An arginine partway along one helix of the target marks the site studied here, presenting a positive charge beside a small patch of valine side chains. The target is the DNA-directed RNA polymerase sigma-70 factor of Fulvitalea axinellae, possibly a single domain of it, and the binder is a 76-residue minibinder. All structures and binding outcomes described here are computed predictions, not measurements.

Target sequence: MLRFHAPIVIRMMTKEKRLEKQLIALSGKLLRYIRRFIHGPDAEDVLQEVYMKLWGSKNTLSKIENLDAYSFRMARNICLNQIRRTNFVREHGPDIPFQAKDTENTVYFNETERIIADVFAMLPPQQAEVMHLKSFDGLENKEIAEVTGLNTEHIRVVVSRARKKIREELEKIHSHEVI

Starting binder sequence: MRYKYTVKQDPEDPNKGEVTITDTETGKTWTYPYDKADYDVSDWENFKEWVVDEALAKAMVENGVDPDDAGDIEEA

In silico complex, binder last:
């Protein structure tokens, strides 16, 4: 895994330094998202590939309206291509879509986050991906559309239905506690 | 539930069919073709949910209803 160097004191921040800071800020979110597709150390290899491609395109990136969405789309495409290659070798099976839980590195900061992740595991994979991008990665519907290729009206329906399902599951948990 | 759906597979092509969305309040219907080749899914149950969500979004827009108001939808 490539690592950014320790901060170097620079009198004026260059375009490269700003990009480096943006990529560092994205790294946790990107890796968490990648791990929903790719298990084990291969997930970090995907993150490294994303960074190599973004850094190699740094002169073009200044023209990108939304670096976050672009980065997530790139990561998604790399993950899906790797899954297709793995499935071809093993089973010639269908693509394995987004997994709502990272069973290898499940770390939650609070009970609400854990409950949401458990409910996401009950969603169809496509709904779970949209809700992960929205709730954990903080992407807006337009950005999710850019990442996934879905139109914004489809995403709004998915988000609305998923939120209702989450609310219903949270109410069930509270009802069992009151007994 | 305001909306219900039906799915009708093409008897001559198992990869193709139609989704019909019904607004139970007005009786209006919208029918949209689907083709499994247009989707990156192999499992029928996962494919059906994708197609139904997409059809519901199109129907709500055509009905002038805010997609943010989408709720549960059941097969008719």
């Amino acid at each position: 895994m490539l690592r950014f160097h320790a901060p170097i004191v620079i009198r004026m921040m260059t375009k490269e330094k700003r990009l480096e800071k943006q990529l560092i800020a994205l790294s946790g979110k990107l890796l968490r998202y990648i791990r929903r597709f790719i298990h084990g150390p291969d997930a970090e290899d995907v993150l490294q590939e994303v960074y190599m491609k973004l850094w190699g395109s740094k002169n073009t990136l200044s023209k990108i309206e939304n670096l976050d969405a672009y980065s997530f789309r790139m990561a998604r495409n790399i993950c899906l291509n790797q899954i297709r290659r793995t499935n071809f070798v093993r089973e010639h099976g269908p693509d394995i879509p987004f997994q709502a839980k990272d069973t290898e590195n499940t770390v939650y900061f609070n009970e609400t986050e854990r409950i949401i992740a458990d409910v996401f595991a009950m969603l169809p994979p496509q709904q779970a991906e949209v809700m992960h991008l929205k709730s954990f990665d903080g992407l807006e519907n337009k950005e999710i559309a850019e990442v996934t290729g879905l139109n914004t009206e489809h995403i709004r329906v998915v988000v609305s239905r998923a939120r209702k399902k989450i609310r219903e599951e949270l109410e069930k948990i509270h009802s069992h506690e009151v007994i | 539930m305001r909306y219900k759906y039906t799915v009708k597979q093409d008897p001559e092509d198992p990869n193709k069919g139609e989704v019909t969305i019904t607004d139970t309040e007005t009786g209006k219907t919208w029918t949209y073709p689907y083709d499994k080749a247009d989707y990156d899914v192999s499992d029928w149950e996962n494919f059906k949910e994708w197609v139904v969500d997409e059809a519901l979004a199109k129907a709500m827009v055509e009905n002038g209803v805010d997609p943010d108001d989408a709720g549960d939808i059941e097969e008719a």

That arginine is Arg161, and in the starting model it forms a salt bridge with Asp53 on the binder's first helix. The same helix covers the target's Val157 and Val158, while the loops on either side reach its Arg84 and Arg156. Each candidate is made from, and compared with, the best design so far.

The Asp40→Leu/Glu49→Ile/Glu54→Asp/Ala70→Ser candidate is predicted to bind less tightly than the starting design. It cannot be placed reliably on the target, so only the old contacts inform us. Binder Asp40 pairs with target Arg84, a salt bridge that leucine cannot make, while Glu49, Glu54 and Ala70 rest against the target's Pro124, His154 and Val157, respectively. No single substitution can be blamed.

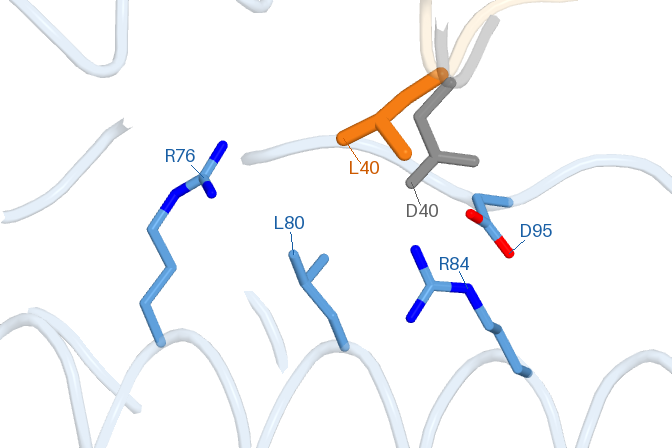
Asp40→Leu, overlaid on the earlier pose near target Arg84 and Asp95, with the old side chain gray, the new one orange and target residues blue. Here and below, any dashes link polar atoms that lie close in one sampled model; only those that persist from model to model count as bonds in the text.

After Asp53→His/Ala57→Trp, the predicted affinity is lower, and the binding arrangement becomes uncertain. Besides pairing with Arg161, binder Asp53 hydrogen-bonds to target Gln127 and touches Val158. Histidine removes its negative charge, and tryptophan may be too large for the space that Ala57 occupies against target Glu153 and Val157.

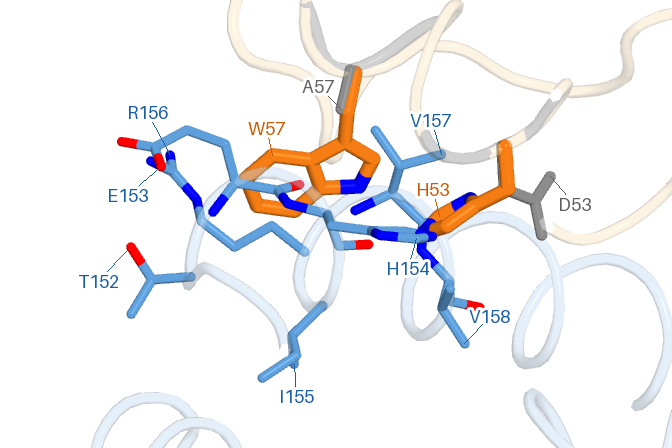
Asp53→His/Ala57→Trp, overlaid on the earlier pose near target Glu153, His154, Val157 and Val158.

The computed effect of Asp43→Glu is roughly neutral for binding. This binder loop position has no persistent partner as aspartate, and the longer glutamate only grazes target Asp95. Binder Asp69 gains a backbone hydrogen bond to target Lys164, without evident benefit. The starting design is retained.

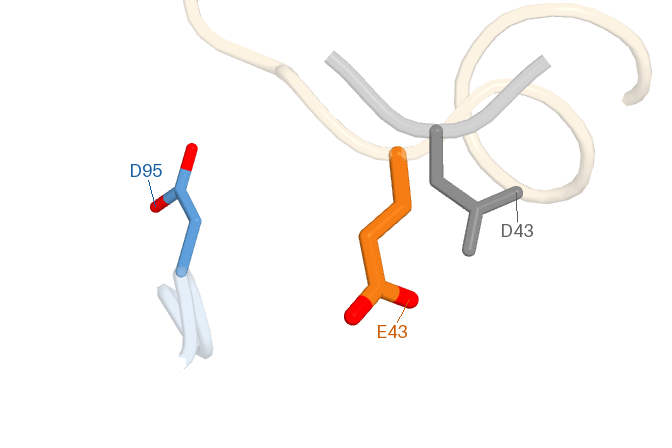
Asp43→Glu beside target Asp95.

If Asn46→Leu/Ile73→Phe is introduced, binding is expected to be impaired. Binder Asn46 lies against target Pro125, and Ile73 only brushes Arg161. A greasier side chain might seem suited to a proline surface, but the candidate yields no dependable complex, and the old contacts do not explain why.

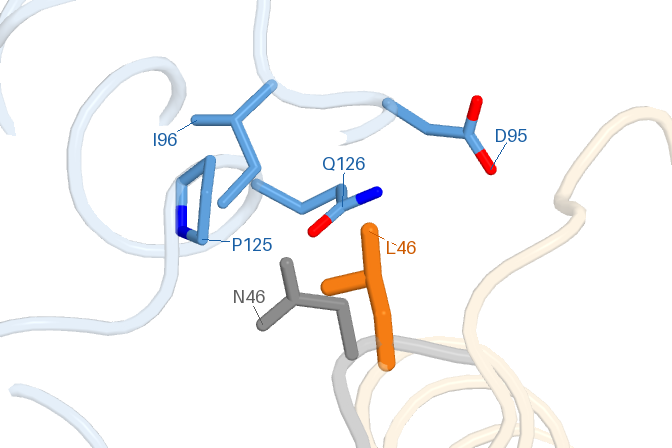
Asn46→Leu among target Asp95, Ile96, Pro125 and Gln126.

The Asp40→Phe/Asp53→Thr/Leu56→Pro/Asp68→Lys candidate is predicted to bind more weakly than the starting design, and its placement is unresolved. It removes the aspartates that pair with the target's Arg84, Arg161 and Arg156, putting a like charge opposite the last. Proline, which tends to break helices, also replaces a leucine that covers target Val157. Any of these could contribute.

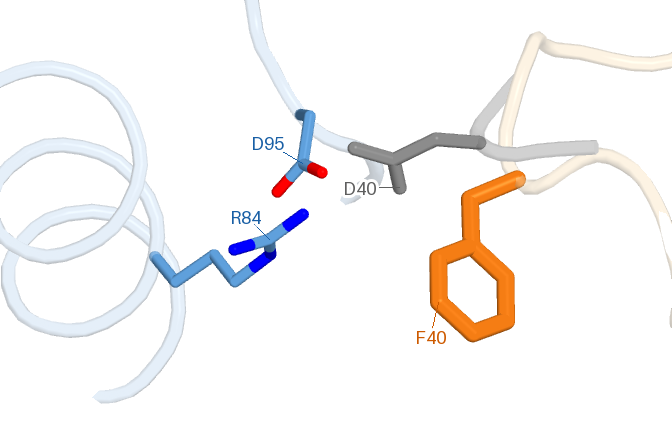
Asp40→Phe, overlaid on the earlier pose near target Arg84 and Asp95.

After Ser42→Met/Asp53→Trp, the modelled affinity falls, with no trustworthy geometry for the complex. Binder Ser42 sits against target Pro94, and methionine adds bulk there. Tryptophan at 53 puts a large, uncharged ring where a small carboxylate meets target Gln127 and Arg161.

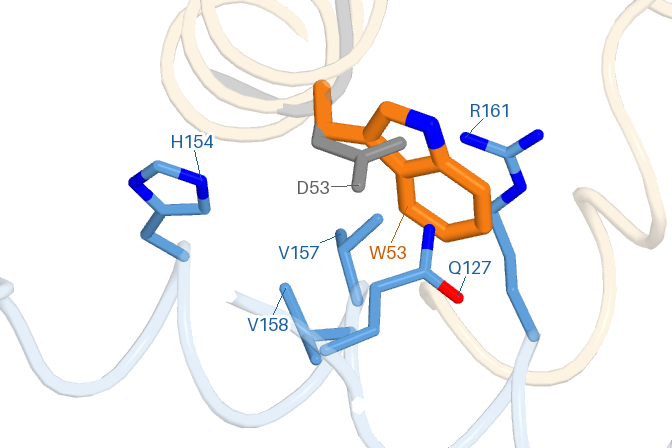
Asp53→Trp, overlaid on the earlier pose near target Gln127, Val158 and Arg161.

Asp53→Tyr is predicted to be unfavorable for binding. Here position 53 changes alone, and that suffices to leave the binder without a settled position. Tyrosine can form hydrogen bonds but cannot replace the salt bridge to target Arg161. Histidine, threonine and tryptophan also lack the charge, which suggests that the carboxylate matters, although those three are tested only alongside other substitutions.

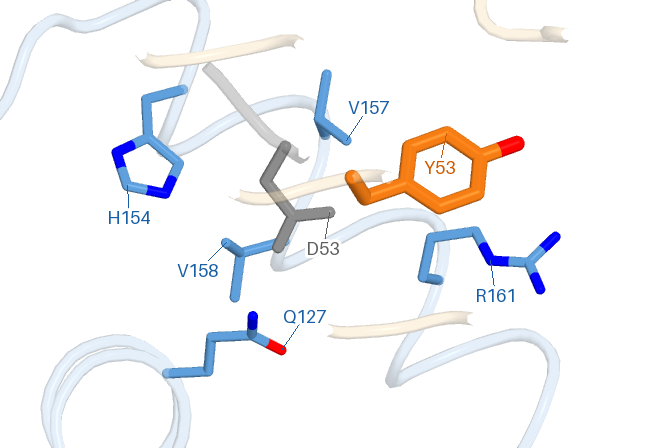
Asp53→Tyr among target Gln127, His154, Val157, Val158 and Arg161.

If Asp43→Glu/Val51→Ile/Asn63→Asp/Gly71→Glu is introduced, the predicted verdict is improvement. Binder Glu43 now makes a backbone hydrogen bond with target Asp95, and Glu71 keeps the backbone hydrogen bond that glycine makes with Arg161. Positions 51 and 63 have no lasting target contact before or after. Added negative charge may suit this basic site, but credit cannot be assigned, and Asp43→Glu alone is neutral. All four substitutions are carried forward.

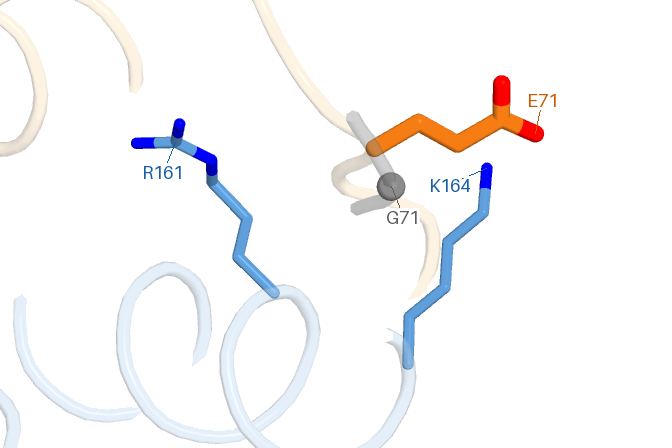
Gly71→Glu beside target Arg161 and Lys164.

Taken alone, the Trp50→Asp candidate is predicted to bind far more tightly than the best design so far. Tryptophan in this helical position touches the target's Gln126, Leu150 and His154, whereas aspartate touches only Gln126. Binder Glu54 also loses a backbone hydrogen bond to His154. The shrinking contacts do not explain the gain; possibly a smaller, acidic side chain is easier to accommodate at this largely polar spot. Asp50 is adopted.

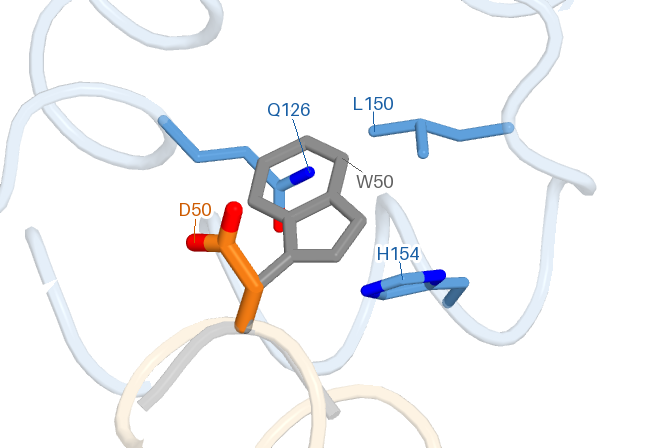
Trp50→Asp near target Gln126, Leu150 and His154.

After Pro67→Leu, the computed affinity is much lower. Leucine preserves the proline's contacts with target Glu153 and Arg156 and adds Val157, while binder Ala57 loses touch with His154. One plausible reading is that the rigid proline shapes the loop, holding its neighbors Asp66 and Asp68 toward Arg156, and that extra hydrophobic contact cannot compensate.

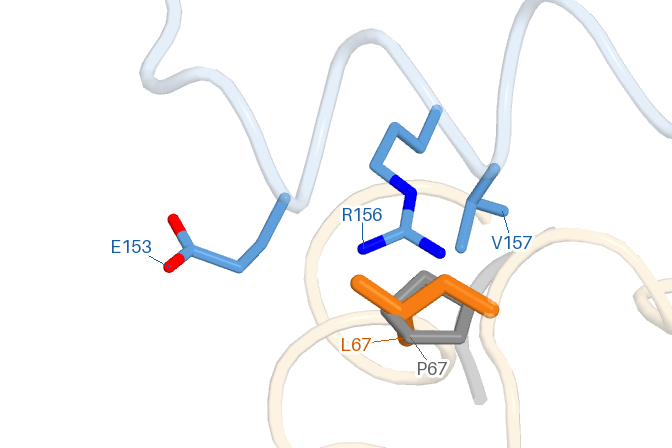
Pro67→Leu against target Glu153, Arg156 and Val157.

The expected effect of Glu54→Ser/Glu71→Leu is strongly unfavorable, and no reliable complex emerges. In the best design so far, binder Glu54 lies against target His154, and Glu71 forms a salt bridge with Lys164. Serine shortens the first side chain and leucine cannot form that bridge, so either loss may matter.

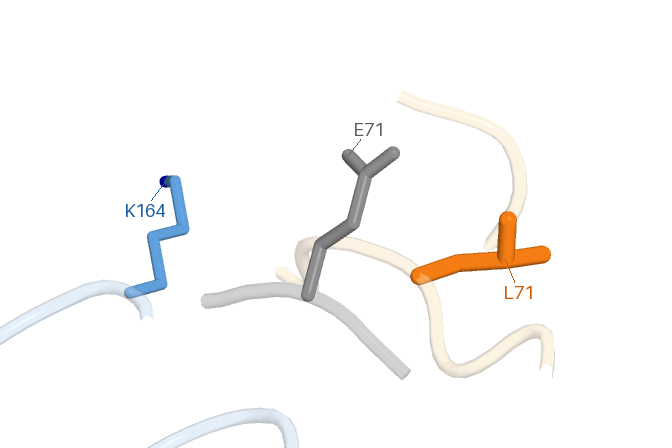
Glu71→Leu beside target Lys164.

If Ser42→Asn/Glu49→Asp/Pro67→Tyr/Asp72→Tyr is introduced, binding is predicted to be severely impaired, with the docking left uncertain. Binder Ser42 by now hydrogen-bonds to target Asp95, and Glu49 rests on Pro124. Tyrosine at 72 would remove a like charge near target Glu168, but any benefit is hidden. The loss of Pro67, already costly with leucine, is a reasonable suspect.

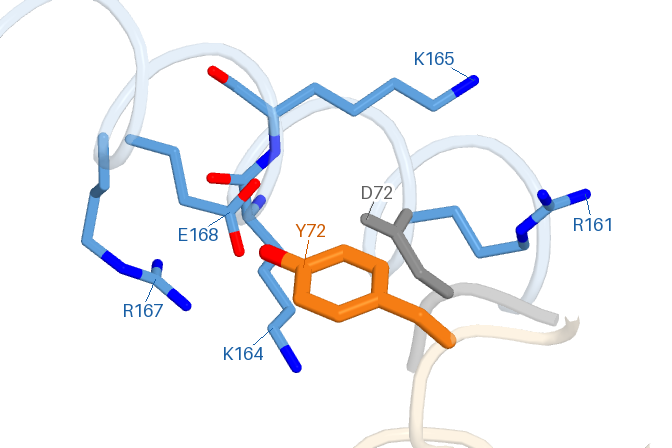
Asp72→Tyr, overlaid on the earlier pose near target Arg161, Lys164, Lys165 and Glu168.

The Asp50→Glu/Ala76→Val candidate is expected to bind more tightly than the best design so far. Glutamate keeps both the negative charge and the contact with target Gln126, and the binder's terminal residue has no stable partner in either form. Elsewhere, binder Glu43 settles against target Asp95. These small differences neither explain the gain nor separate the two substitutions, and both are kept.

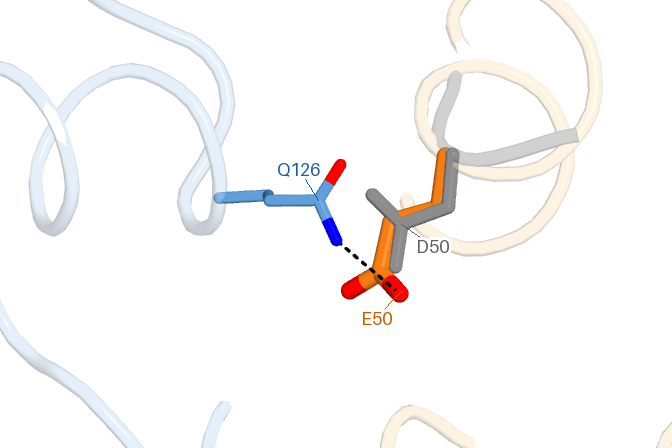
Asp50→Glu beside target Gln126.

After Glu43→Val/Asp68→Glu, the predicted affinity drops sharply, and the binder has no well-defined placement. Binder Asp68 forms a salt bridge with target Arg156 and a backbone hydrogen bond with Ser160. Glutamate keeps the charge, so side-chain length may matter here, but valine's replacement of Glu43 against target Asp95 could equally be responsible.

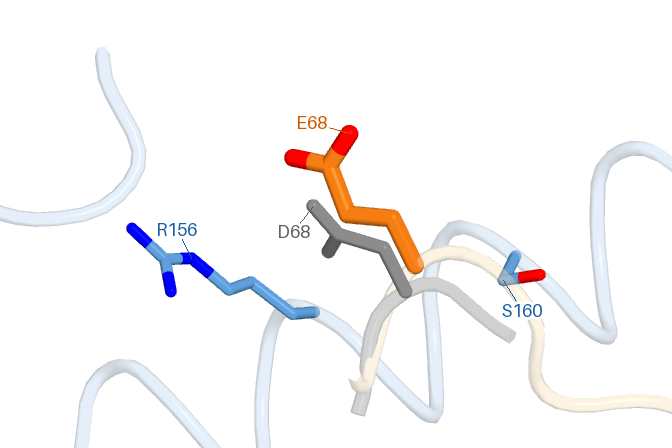
Asp68→Glu near target Arg156 and Ser160.

Glu18→Thr is computed to be about neutral for binding. The position lies on the binder's second strand, and neither side chain engages the target, so this particular negative charge appears dispensable. The substitution is not carried forward.

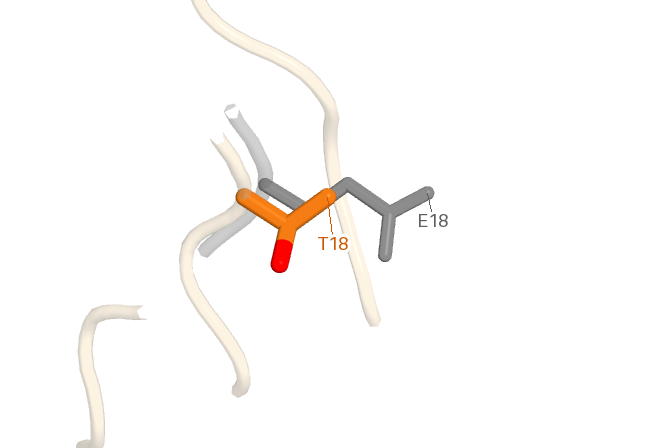
Glu18→Thr, with no target residue close enough to be drawn.

If Asp40→Thr/Glu43→Arg/Glu49→Ile/Glu71→Arg is introduced, the expected result is a large impairment, again without a dependable complex. Binder Asp40 loses the charge that pairs with target Arg84, and Glu49 the charge that now pairs with Arg161. Arginine at 43 might complement target Asp95, but at 71 it would face Arg161 and Lys164. The combined shift toward positive charge probably suits the site poorly.

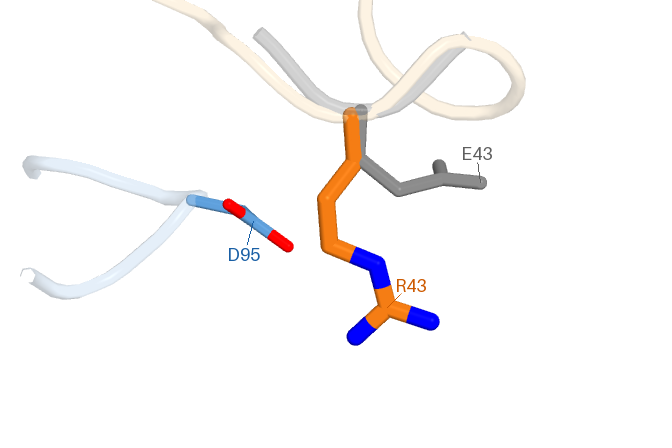
Glu43→Arg, overlaid on the earlier pose near target Asp95.

The best design overall therefore carries Asp43→Glu/Trp50→Glu/Val51→Ile/Asn63→Asp/Gly71→Glu/Ala76→Val. It is predicted to bind far better than the starting design, and its interface is modelled with confidence.

Final binder sequence: MRYKYTVKQDPEDPNKGEVTITDTETGKTWTYPYDKADYDVSEWENFKEEIVDEALAKAMVEDGVDPDDAEDIEEV

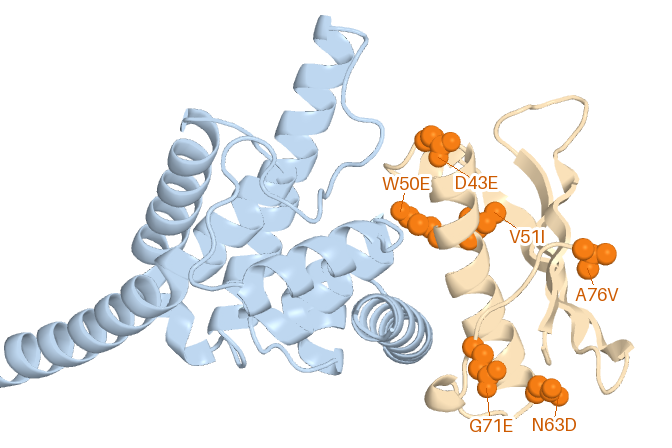
The whole final complex, with the target pale blue, the binder pale orange and the side chains that differ from the start shown as orange spheres.

For this target, the predictions favor an acidic binder surface arranged around a modest hydrophobic center. Binder Asp53 pairs with target Arg161, supported by Glu49, and hydrogen-bonds to Gln127. Asp66 and Asp68 meet target Arg156, Asp40 meets Arg84, and Ser42 offers a hydrogen bond to Asp95. Leu56, Ala57 and Ala70 cover target Val157, with Val61 against Glu153. The evidence is most direct for keeping aspartate at 53 and proline at 67, and for an acidic side chain in place of tryptophan at 50; the other preferences rest on modelled contacts and combined substitutions. The predictions disfavor aromatic rings at 50 and 53, replacing Pro67 for the sake of added contact, and combinations that remove or reverse the negative charges facing the target's arginines.